# Nanobody variants against a PilZ domain-containing protein

A tyrosine sits on a strand of the target, a PilZ domain-containing protein from Nitrospirota, offering a binder both an aromatic ring to rest against and a hydroxyl for hydrogen bonding. All structures and outcomes described here are computed, and none has been measured in an experiment.

Target sequence: MMMPQAMVSKIAIDCILSEGSEGLQGEGCIYALSSSPPSITGPEQLHPGDYVKLRLWLPNDEGSAIQIDLAEVQWVKHQWVKLDLLLTSSKDQARLRQFIAPANQAQPVPHRMWEQIVIRA

Starting nanobody: EVQLVESGGGVVQPGGSLRLSCAASGFVRRGPSMYWYRQAAGIERELIAAILPGGILVYVDSVKGRFTISRDNSENTMYLQMNSLRAEDTGLYYCARQVFVYRGGPRIAEKIWGQGTLVTVSS

Numbering runs sequentially along each chain and follows no antibody scheme. The tyrosine is target Y51, and in the starting model it meets binder S33, Y35, L52 and P53. The binder's CDR3 lies across target P48, G49 and the strand from E72 to W75. Each variant is compared with the parent sequence, the best design up to that point.

## 1. P to L at position 106 and R to K at position 107

Together these CDR3 replacements are predicted to improve binding greatly. Binder P106 has no stable contact, whereas L106 rests against target W75. At position 107, lysine lies against target P48 just as arginine does. The new hydrophobic contact is a plausible source of the gain, although neither replacement is tested alone. Both are carried forward in the parent sequence.

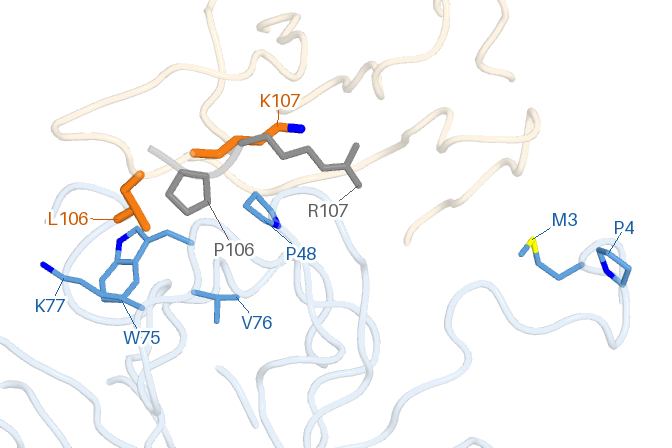
P to L at 106 and R to K at 107, with old side chains in gray, new ones in orange and target residues, including P48 and W75, in blue. The close-ups each come from a single predicted structure, whose polar contacts are dashed; a bond that most other predictions lack is treated as absent in the text.

## 2. K to V at position 111

This variant is predicted to impair binding severely. In the parent sequence, K111 of CDR3 forms salt bridges with target E72 and D84. With valine, the nanobody cannot be placed reliably on the target. A short, neutral side chain presumably leaves those carboxylates without their positive partner, so K111 stays.

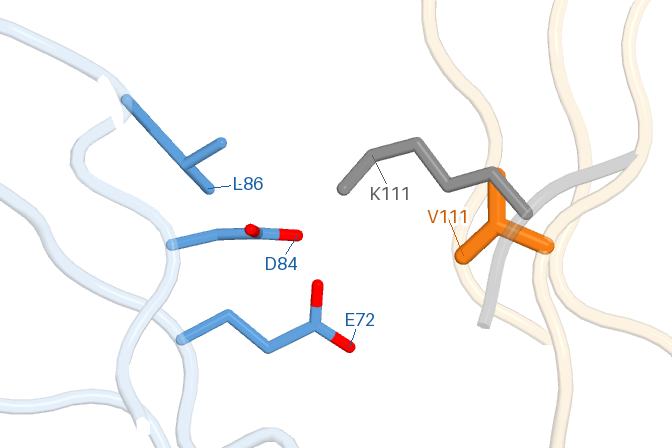
K to V at 111, overlaid on the parent's pose beside target E72, D84 and L86.

## 3. F to W at position 100 and I to L at position 108

The pair is predicted to impair binding sharply. Binder F100 normally covers target P48 and G49, while binder I108 leans on target W75. The variant yields no dependable complex. A larger ring or altered branching may spoil the fit of CDR3, but the effects cannot be separated, and neither replacement is kept.

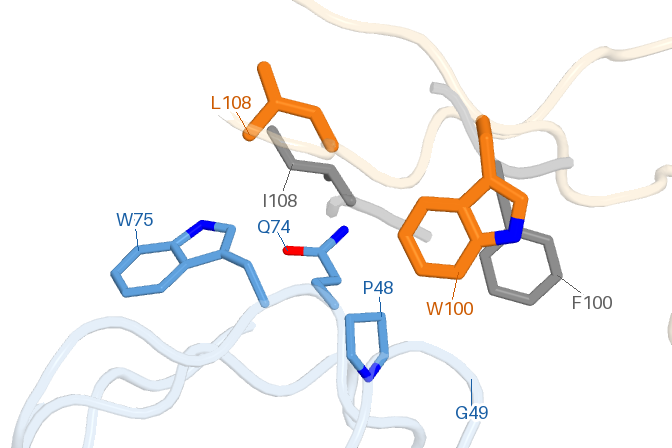
F to W at 100 and I to L at 108, superimposed on the parent's pose near target P48, G49, Q74 and W75.

## 4. L to G at position 57

Glycine here is predicted to impair binding. Neither residue at this CDR2 position holds a lasting contact with the target, so the contacts do not explain the loss. Added backbone flexibility is one possibility. The parent sequence keeps L57.

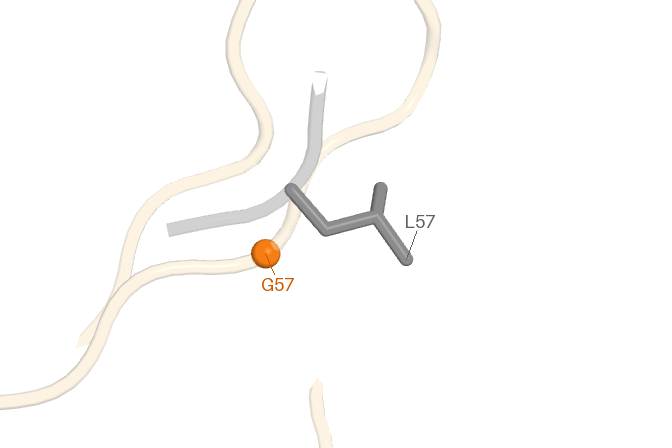
L to G at 57, with no target residue near enough to draw.

## 5. P to Y at position 53 and L to F at position 106

These replacements are predicted to impair binding by a wide margin. Binder P53 in CDR2 sits against target Y51, which the new tyrosine only grazes. In CDR3, F106 meets target K77 and H78 instead of W75. Each aromatic replacement thus gives up packing against a target ring, and either could account for the loss. Both are dropped.

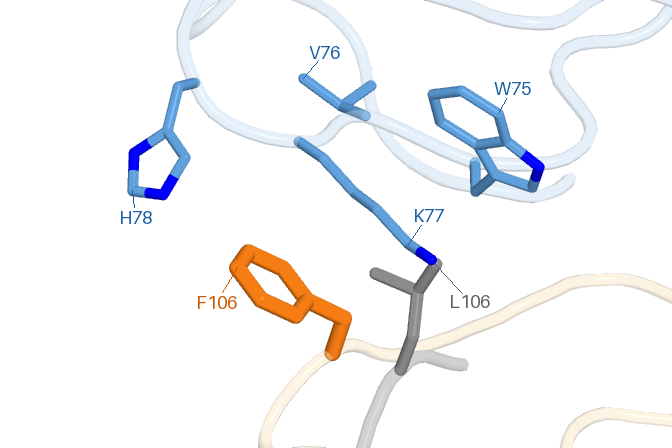
L to F at 106 beside target W75, V76, K77 and H78.

## 6. L to V at position 57 and K to L at position 111

This combination is predicted to impair binding heavily and is set aside. Binder L57 has no regular partner, but K111 pairs with target E72 and D84, and no trustworthy arrangement emerges for the variant. As in variant 2, lost charge is the likely cause, although position 57 may contribute.

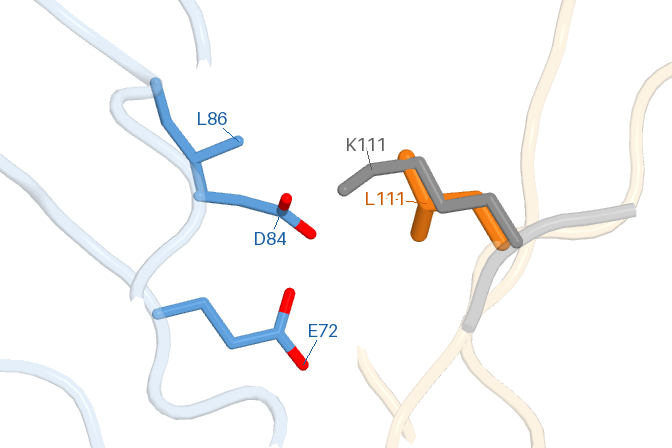
K to L at 111 near target E72, D84 and L86.

## 7. F to Y at position 100

Adding this hydroxyl is predicted to impair binding. Binder Y100 keeps the contact with target P48 but loses the one that F100 makes with target G49. Glycine has no side chain, which lets a ring approach the backbone closely, and the polar tip may disturb that approach. F100 remains.

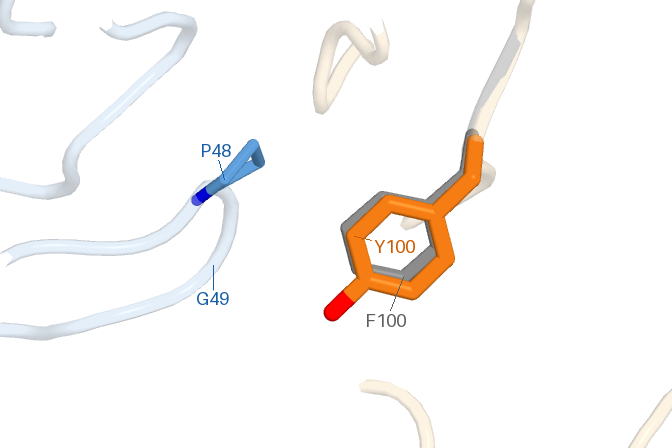
F to Y at 100 with target P48 and G49.

## 8. I to W at position 108 and A to M at position 109

The variant is predicted to impair binding greatly. In the parent sequence, I108 touches target W75, while A109 tucks against target P48 and Q74 and shares a backbone hydrogen bond with Q74. The variant's placement is uncertain. Extra bulk at either position could push the backbones apart, and neither replacement goes forward.

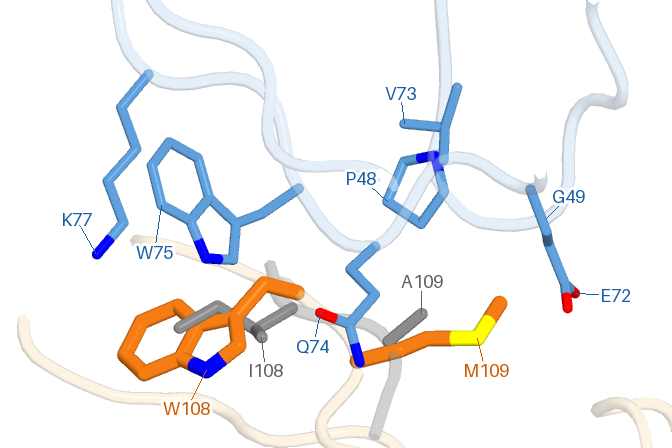
I to W at 108 and A to M at 109 among target residues including P48, Q74 and W75.

## 9. A to Y at position 109

On its own, this replacement is predicted to impair binding severely. No credible complex remains in which to look for alanine's contacts with target P48 and Q74. Where binder and target backbones are close enough to hydrogen-bond, there is probably little room for a ring. A109 is retained.

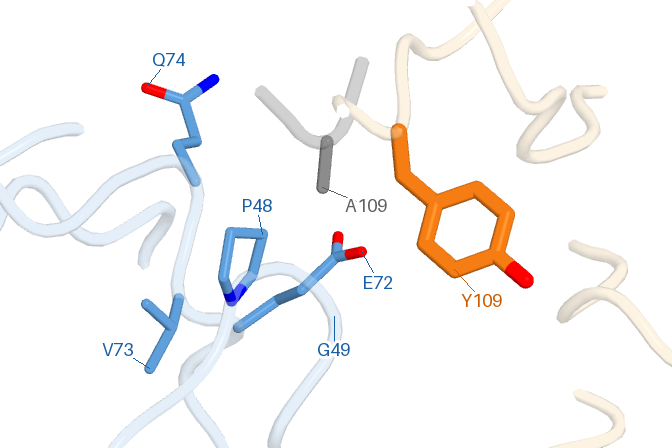
A to Y at 109, laid over the parent's pose near target P48, E72, V73 and Q74.

## 10. Q to I at position 98

Isoleucine is predicted to impair binding strongly. Binder Q98 in CDR3 hydrogen-bonds to target Y51 and E72, whereas I98 merely rests against E72. The nanobody also shifts, and its framework E44 loses a hydrogen bond to target W114. A nonpolar group beside a carboxylate seems a poor substitute for the amide, and Q98 stays.

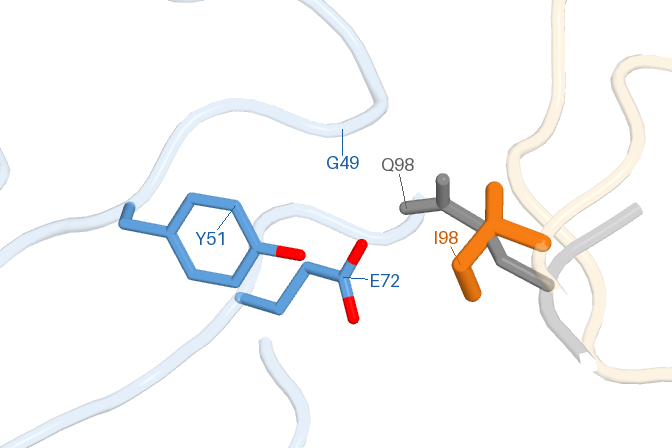
Q to I at 98 facing target G49, Y51 and E72.

## 11. A to L at position 109

Leucine is predicted to impair binding sharply and is not kept. The close fit of binder A109 against target P48 and Q74 gives way to an unreliable model of the complex. Since an aliphatic side chain fares as poorly as an aromatic one, size is the likeliest problem.

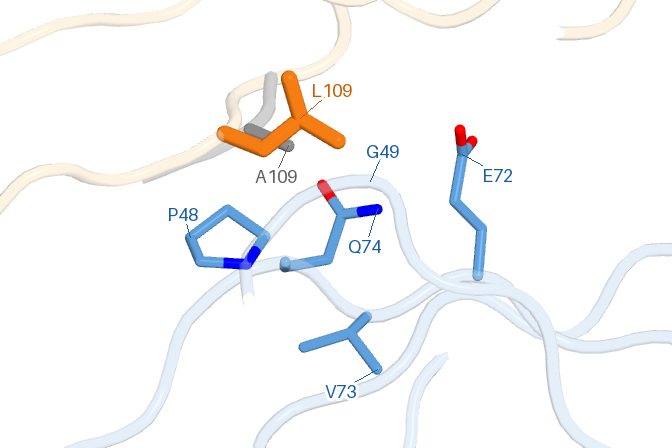
A to L at 109 with target residues including P48, G49 and Q74.

## 12. Q to H at position 98

This replacement is predicted to impair binding heavily, leaving no well-defined binding geometry. Histidine can form hydrogen bonds, but its rigid ring may be unable to present them to target Y51 and E72 as glutamine does. Polarity alone appears insufficient, and the parent sequence is unchanged.

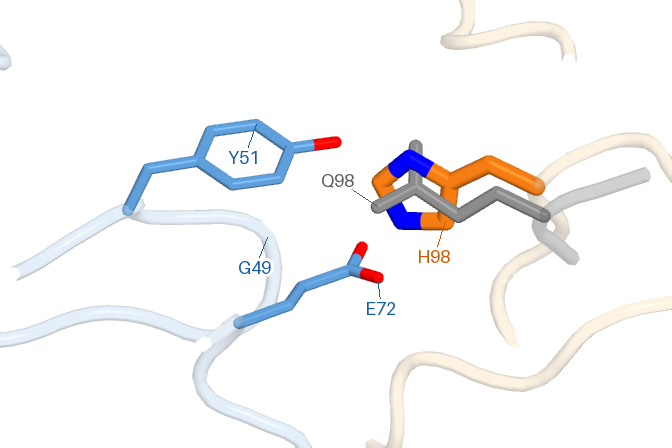
Q to H at 98 near target G49, Y51 and E72.

## 13. Q to R at position 98

Arginine is predicted to leave binding about the same. Binder R98 gives up glutamine's hydrogen bond to target Y51, but forms a salt bridge with target E72 and a hydrogen bond to the backbone of target G49. Its flexible chain and hydrogen-bond donors probably allow a roughly even trade. With no clear gain, Q98 is retained.

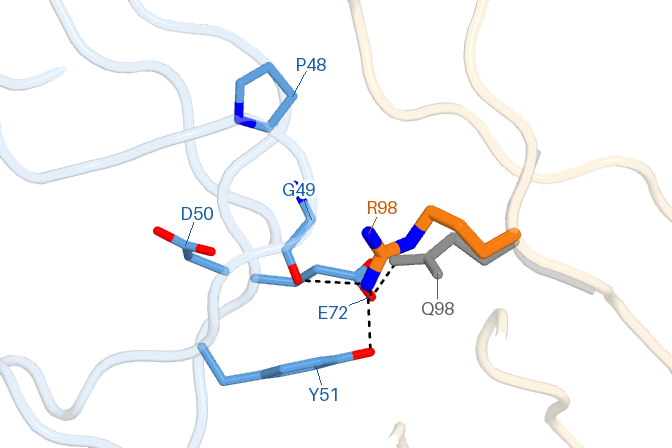
Q to R at 98 among target residues including G49, Y51 and E72.

## 14. L to V at position 106 and I to M at position 108

Predicted binding is essentially unchanged. Binder V106 contacts target K77 rather than W75, while M108 preserves isoleucine's contact with target W75. This part of CDR3 seems to accept some aliphatic alternatives, although opposing effects could be cancelling. The parent sequence stands.

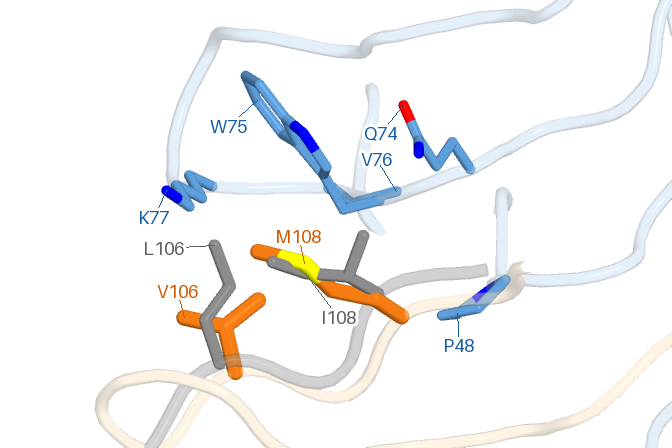
L to V at 106 and I to M at 108 near target Q74, W75 and K77.

## 15. L to V at position 52 and K to R at position 111

The pair is predicted to impair binding and is not carried forward. Binder L52 in CDR2 spans target Y51 and L70, but the shorter valine reaches only Y51. R111 keeps the salt bridges to target E72 and D84 and also presses against D84, while binder I56 gains a contact with target M7. Reduced packing at 52 or arginine's bulkier head could outweigh these additions.

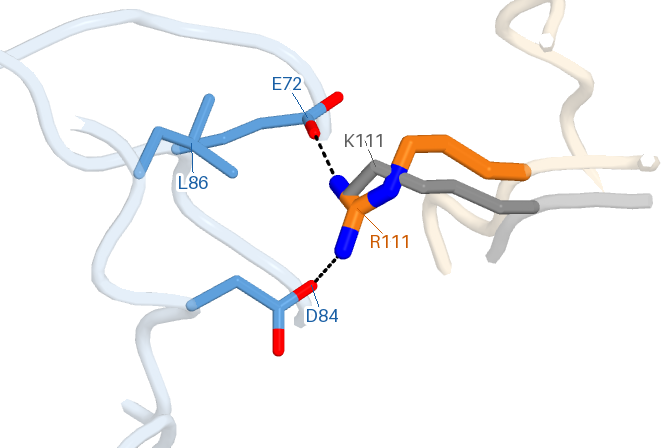
K to R at 111 beside target E72, D84 and L86.

## 16. L to K at position 52 and L to V at position 106

Together these are predicted to impair binding greatly, and both are discarded. The parent's leucines contact target Y51 and L70 from position 52 and target W75 from position 106, but the variant finds no convincing placement. Because V106 is tolerated in variant 14, suspicion falls on the charge introduced beside a hydrophobic patch at 52, though K52 is not tested alone.

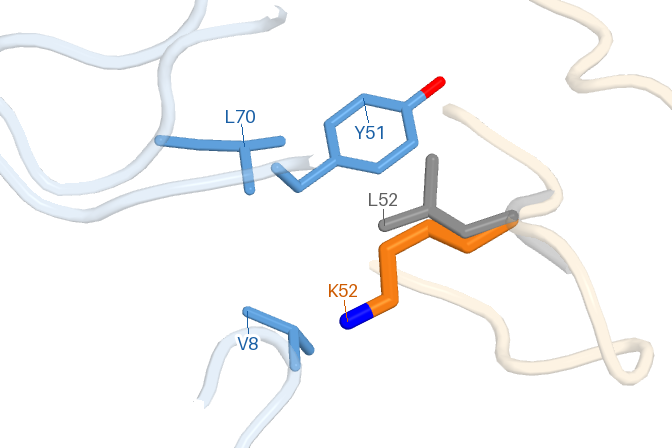
L to K at 52, overlaid on the parent's pose with target V8, Y51 and L70.

## 17. R to E at position 29

This charge reversal in CDR1 is predicted to improve binding. Neither R29 nor E29 touches the target consistently, so direct contacts offer no explanation. Loop conformation or longer-range electrostatics might be involved. E29 joins L106 and K107 in the parent sequence.

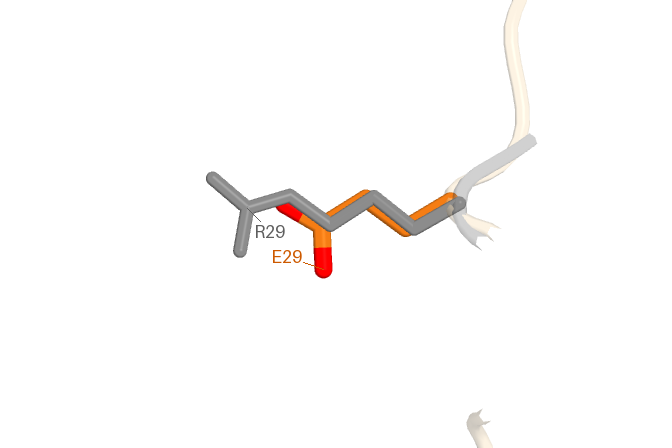
R to E at 29, with no target residue close enough to show.

## 18. L to F at position 52

Phenylalanine is predicted to impair binding severely. In the current parent sequence, L52 contacts only target Y51, while F52 also reaches target V8 and L70. That broader contact does not explain the loss, although the rigid ring may fit the space less comfortably. L52 stays.

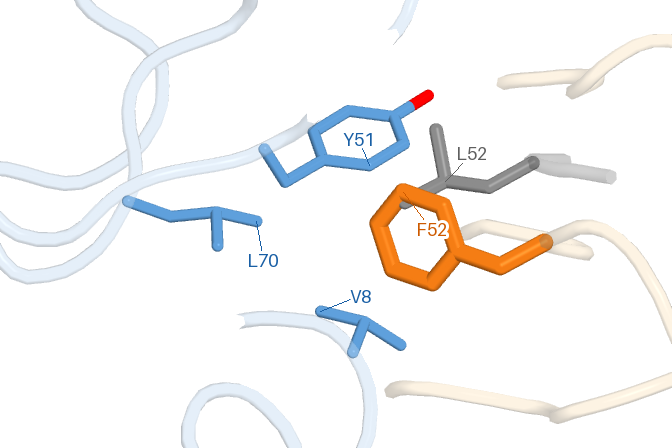
L to F at 52 with target V8, Y51 and L70.

## The resulting design

Variant 17 is the best overall, with predicted binding far better than that of the starting nanobody and a confidently modelled interface. It carries R to E at position 29, P to L at position 106 and R to K at position 107.

Final sequence: EVQLVESGGGVVQPGGSLRLSCAASGFVERGPSMYWYRQAAGIERELIAAILPGGILVYVDSVKGRFTISRDNSENTMYLQMNSLRAEDTGLYYCARQVFVYRGGLKIAEKIWGQGTLVTVSS

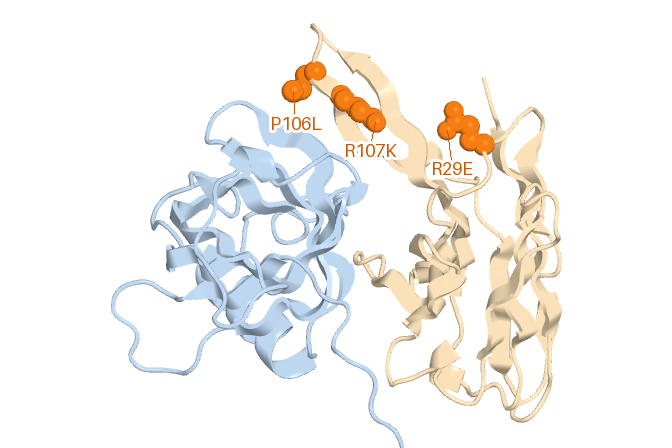
The whole final complex, with the target in pale blue, the binder in pale orange and the side chains that differ from the start as orange spheres.

## What this target wants from a binder

The predictions favor a polar center around target Y51, E72 and D84. Binder position 111 calls for a positive charge, with lysine the best supported, and position 98 for a flexible hydrogen-bond donor such as glutamine or arginine. Binder S33 and Y35 complete this network, while framework E44 pairs with target R97 and R112 and framework L47 meets target L86 and L87. These four binder positions are not varied.

Around that center, the models favor closely fitted nonpolar side chains: leucine at 52 and proline at 53 against target Y51, phenylalanine at 100 over target P48 and G49, and aliphatic residues at 106 and 108 by target W75. Alanine suits position 109, where the backbone bonds to target Q74. Away from direct contact, glutamate is preferred to arginine at 29, and leucine to glycine at 57.

The predictions argue against removing the charge at 111, enlarging 109, placing isoleucine or histidine at 98, adding a hydroxyl at 100 or putting phenylalanine at 52. Every variant that brings in a new aromatic side chain is predicted to bind less well, which suggests that fit matters more on this surface than added bulk.